Client: Which surface does this 71-residue minibinder cover? The target is a helix-turn-helix domain-containing protein from Actinomycetes, possibly just one domain of it.

Target: MVAADYTPAQVAQRLRMSRTHLYKLLDSGQIPSHSVGRDRRVSGRDVVAFERRRQEERRALAERFASAEAIRRGAVEELAAEP

Starting binder: MSKKELIKLLEKAVKRVKEVTKGEKDEGVKKTIINKFENLIEYAKKVPVKIVLKWLKEALKLFKEYEKLQQ

Consultant: The site lies mostly along a helical stretch in the target's C-terminal half, where charged and hydrophobic side chains mingle. All structures and binding effects here are computed, and only experiments could confirm them.

Client: What happens with Y43→Q + L62→Q, in the binder's second and third helices?

Consultant: Predicted affinity decreases, so the starting design stays. Neither version has a reliable placement on the target, so contacts cannot explain the loss, and the effects of the two substitutions cannot be separated.

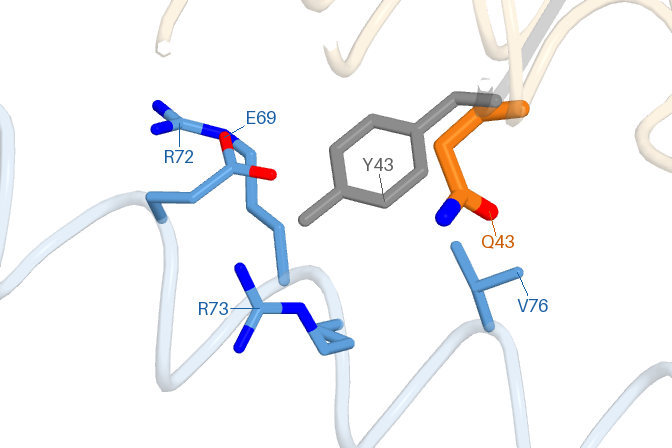
Binder Y43→Q near target E69, R72, R73 and V76, with the old side chain gray, the new one orange and target residues blue. Throughout, dashed lines are the polar contacts of just the one model drawn; some don't hold up in repeat predictions, and the text doesn't count them.

Client: And T32→R, in helix 2?

Consultant: Predicted affinity is about the same, and T32 stays. The arginine rests against target A62 and forms a salt bridge with target E63, but this pairing brings no evident advantage over the start, whose placement is uncertain.

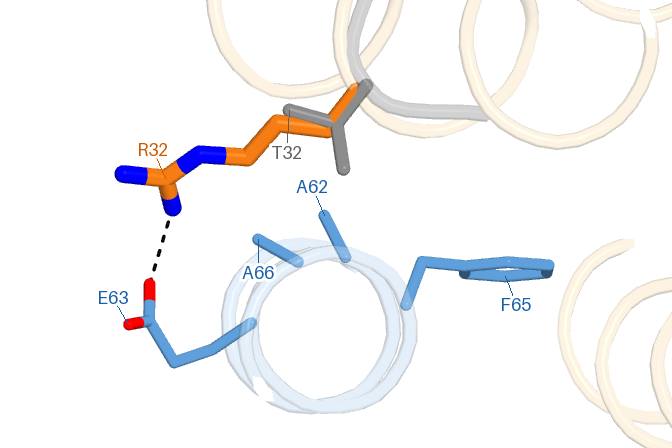
Binder T32→R with target A62, E63, F65 and A66.

Client: What about F63→Q, in helix 3?

Consultant: This variant is level with the start by the score and is set aside. The phenylalanine has no trustworthy contacts for comparison, and the polar glutamine only grazes target F65.

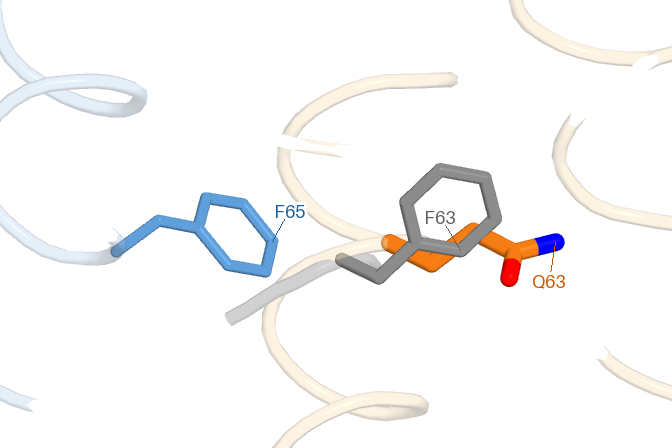
Binder F63→Q beside target F65.

Client: How does W55→Y + E58→Q fare, in the same helix?

Consultant: It is expected to leave affinity essentially unchanged, so neither substitution is kept. One shrinks an aromatic side chain and the other removes a negative charge, but the binder's position remains unresolved.

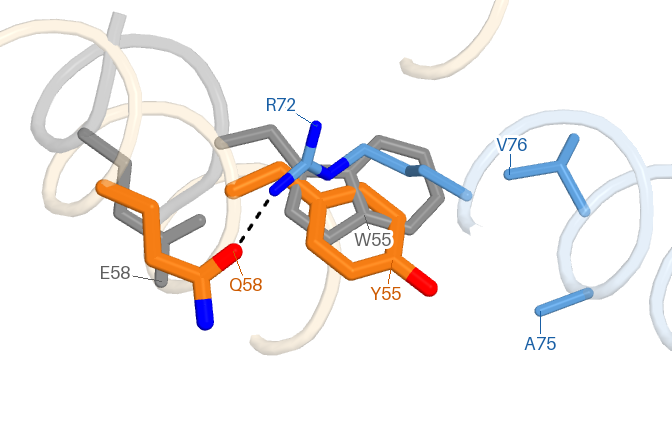
Binder W55→Y + E58→Q with target R72, A75 and V76.

Client: What does E24→L do, in a binder loop?

Consultant: The variant is predicted to bind more weakly than the start. It trades an acidic side chain for a hydrophobic one, but without a dependable model of either complex, no contact accounts for the decline.

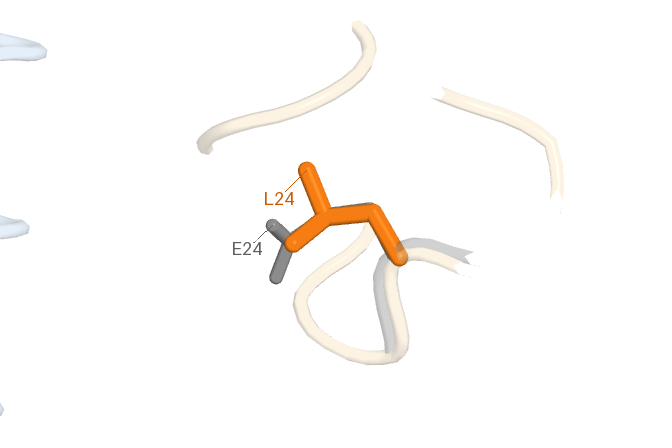
Binder E24→L, with the old binder laid onto the new pose and no target residue near enough to draw.

Client: And E24→I + D26→Y, both in that loop?

Consultant: The pair is expected to reduce affinity and is dropped. The placement is again uncertain. Both loop variants remove negative charge, which may matter against an arginine-rich target, although that is only an inference.

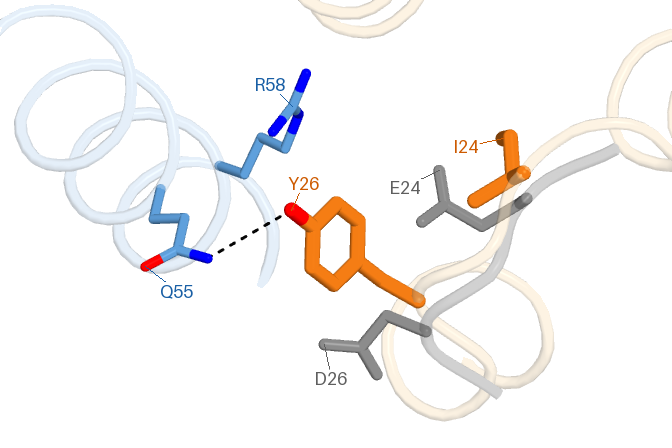
Binder E24→I + D26→Y near target Q55 and R58, with the old binder laid onto the new pose.

Client: What comes of A59→N, in helix 3?

Consultant: Predicted affinity increases greatly, making this the best design so far. Where the start has no settled placement, N59 now forms a hydrogen bond with target R72. An asparagine's amide can accept a hydrogen bond from arginine, which alanine's methyl group cannot, and this plausibly helps fix the binder's position.

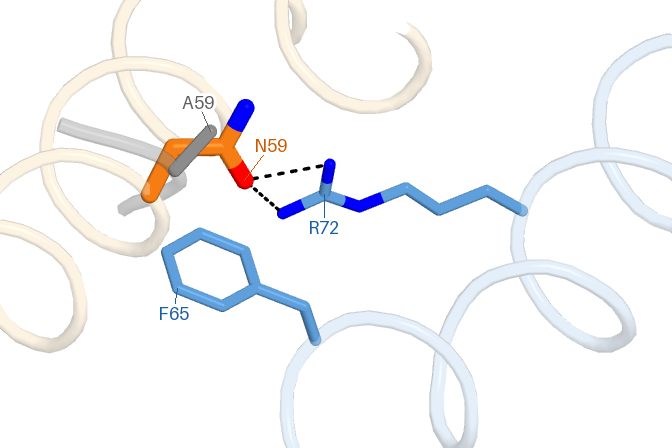
Binder A59→N with target F65 and R72.

Client: With N59 in place, what does Q70→S do at the end of helix 3?

Consultant: The variant is predicted to bind more tightly, and S70 is carried forward too. Glutamine and the shorter serine both merely brush target R58, so the contacts do not explain the gain.

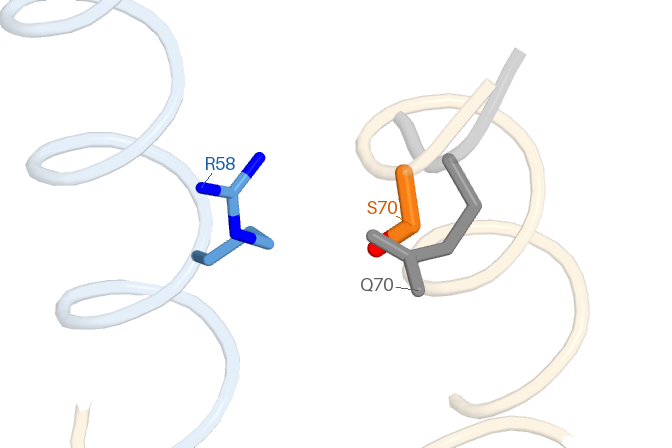
Binder Q70→S beside target R58.

Client: How about E58→K, in helix 3?

Consultant: This is expected to be a weaker binder than the best design so far. Binder E58 forms a salt bridge with target R72, whereas lysine hardly reaches it. Binder N59 gains contact with target F65, and binder Y43 loses contact with target R73. Replacing an attractive charge with a like charge is the likely cost, and E58 stays.

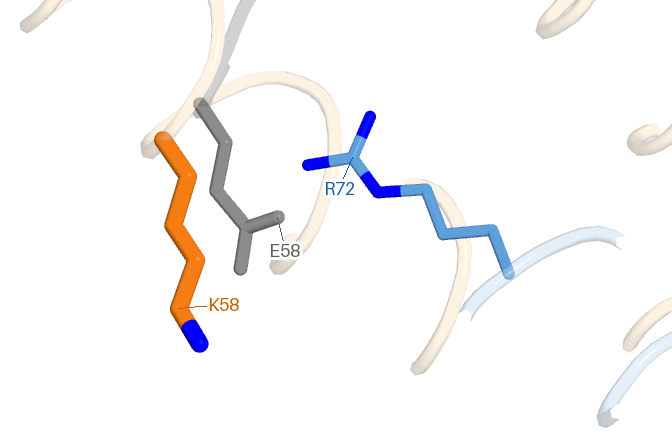
Binder E58→K beside target R72.

Client: What about N39→H + W55→Q, in helices 2 and 3?

Consultant: It is inferior by the score and is discarded. Histidine preserves the hydrogen bond from position 39 to target E69 and adds packing there. Binder W55 lies against target R72 and V76, with a backbone hydrogen bond to R72, while glutamine retains only the R72 packing.

Among other shifts, binder Y43 loses its hydrogen bond to target E69, and binder K54 approaches the like-charged target R72. Losing the broad tryptophan ring may matter, but this variant does not isolate it.

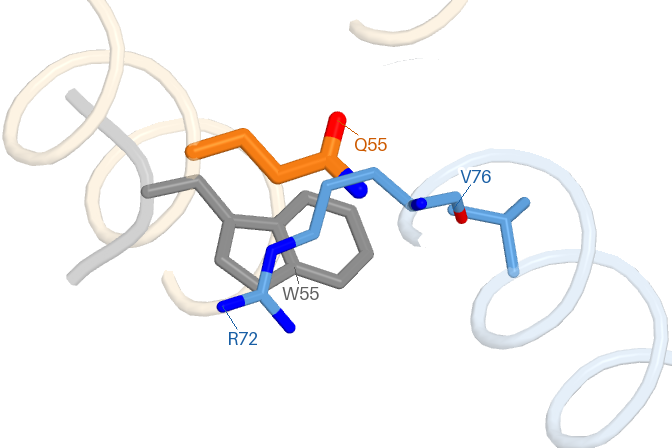
Binder W55→Q with target R72 and V76.

Client: And Y43→W, in helix 2?

Consultant: Predicted affinity decreases, so Y43 remains. Tyrosine sits against target R72, R73 and V76 and hydrogen-bonds to target E69. Tryptophan touches the same residues without that bond. Its bulkier ring may fit less comfortably, so the missing bond need not be the cause.

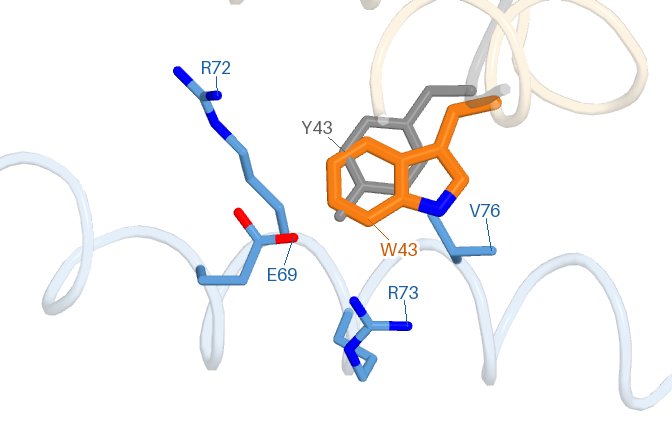
Binder Y43→W with target E69, R72, R73 and V76.

Client: What is the result of E27→K + K36→S, also in helix 2?

Consultant: The pair is expected to enhance affinity, and both join N59 and S70 in the best design so far. Position 27 has no lasting target contact either way. Binder K36 touches target F65, hydrogen-bonds to its backbone and forms a salt bridge with target E69, but also sits near the positive target R72. Serine keeps only the F65 packing.

Binder N39 and Y43 now nestle against target E69, and binder N59 against target F65, while Y43 leaves target R72 and R73. Relief of repulsion or crowding could outweigh the lost bonds, though neither substitution can take the credit alone.

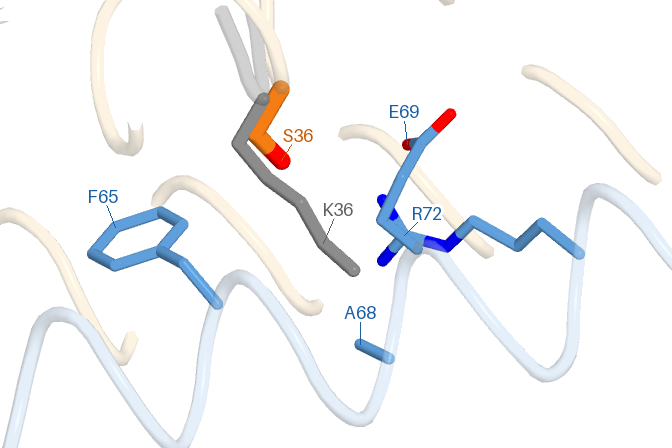
Binder K36→S with target F65, A68, E69 and R72.

Client: How does Y43→N + F63→A compare, in helices 2 and 3?

Consultant: Predicted affinity hardly moves, and the variant is not adopted. Asparagine gives up tyrosine's hydrogen bond and packing with target E69 and only skims target V76. Position 63 scarcely meets target F65 in either form. Binder S36 picks up a hydrogen bond and packing with target E69, which may compensate.

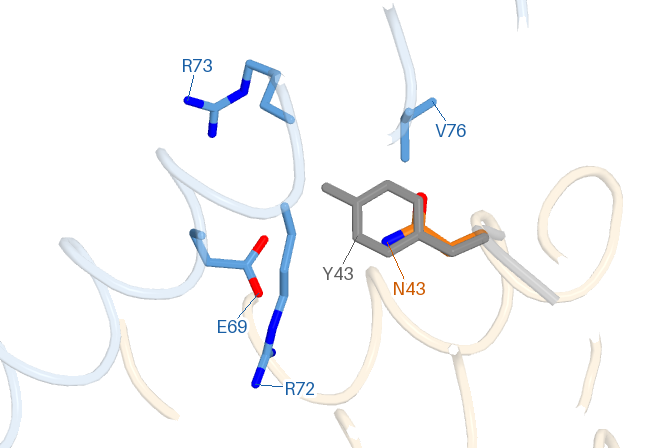
Binder Y43→N with target E69, R72, R73 and V76.

Client: What about L69→F + Q71→S, at the binder's C-terminal end?

Consultant: It is comparable by the score, so nothing changes. Like leucine, phenylalanine lies against target R54, E57 and L61 and makes a backbone hydrogen bond with target R58, though it loses the R58 packing. Position 71 exchanges contact with target H21 for a backbone hydrogen bond with target R54, and binder E65 loses its salt bridge to target R64. These gains and losses may cancel.

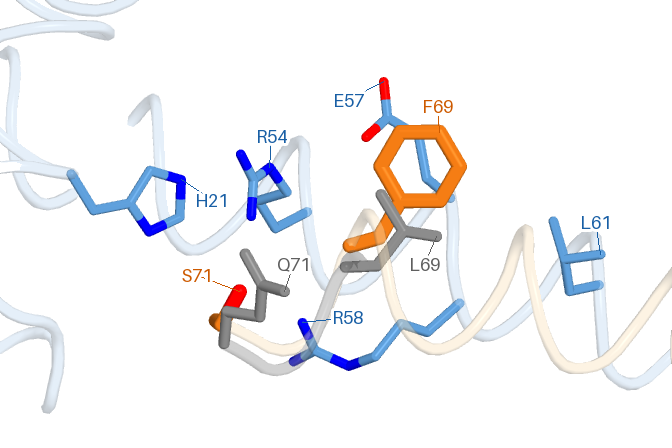
Binder L69→F + Q71→S with target H21, R54, E57, R58 and L61.

Client: And F37→Y, in helix 2?

Consultant: The variant is predicted to bind about as tightly, and F37 is retained. Either ring rests on target F65, so the added hydroxyl seems tolerated. Binder F63 also closes in on that residue, without evident benefit.

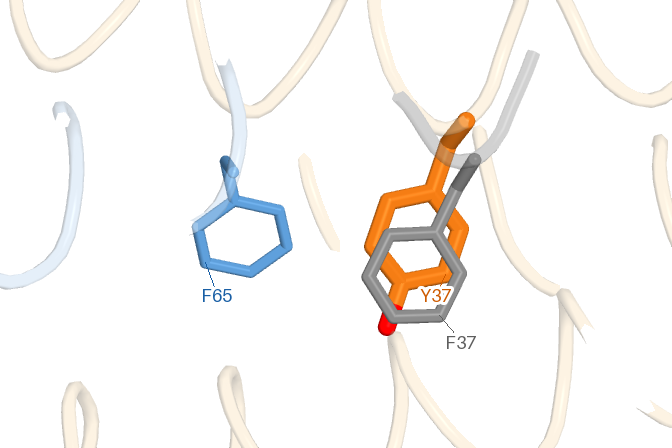
Binder F37→Y beside target F65.

Client: What does S36→M + S70→Q do, in helices 2 and 3?

Consultant: It is expected to reduce affinity, so both serines stay. Methionine keeps serine's contact with target F65 and reaches target E69, while binder T32 loses contact with target A66. Position 70 still only brushes target R58. Crowding at 36 is possible, but S70→Q undoes an earlier gain and could explain the decline by itself.

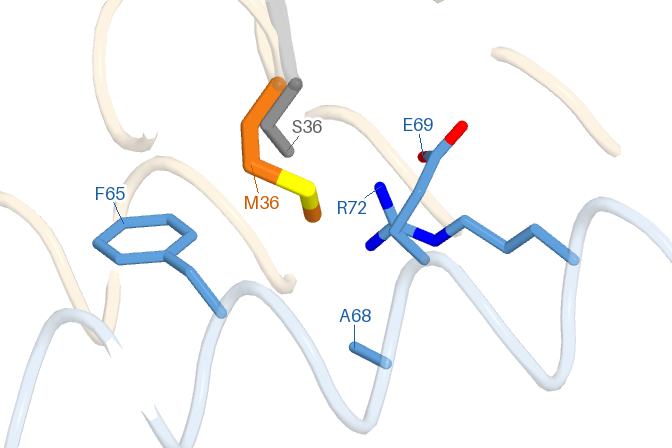
Binder S36→M with target F65, A68, E69 and R72.

Client: Which design is best overall?

Consultant: The one carrying E27→K + K36→S + A59→N + Q70→S. It is expected to be a far stronger binder than the start, and its interface is modelled with confidence.

Final binder: MSKKELIKLLEKAVKRVKEVTKGEKDKGVKKTIINSFENLIEYAKKVPVKIVLKWLKENLKLFKEYEKLSQ

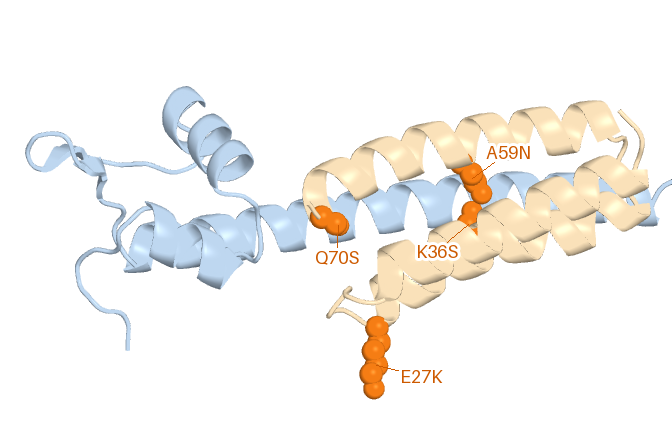
The whole final complex, with the target pale blue, the binder pale orange and side chains that differ from the start as orange spheres.

Client: So what does this target want from a binder?

Consultant: The predictions favor surrounding target R72 with complementary binder residues: a hydrogen-bonding asparagine at 59, which gives the largest gain, an acid at 58, and probably a broad aromatic ring at 55. Target F65 is covered by hydrophobic binder I33, F37 and L62, along with S36 and N59. Binder N39 and Y43 hydrogen-bond to target E69, although Y43 appears replaceable when another residue supplies that bond.

Farther along, the binder's acidic E24, D26 and E65 pair with target R58, R59 and R64, respectively, and a hydrophobic side chain at binder 69 covers target R54, E57 and L61. Serine is favored at binder 70, for unclear reasons, and tentatively at 36.

The predictions argue against lysine at binder 58, tryptophan at 43, hydrophobic replacements for the loop acids and, less certainly, long side chains at 36. Larger side chains at 37 or 69 show no predicted advantage.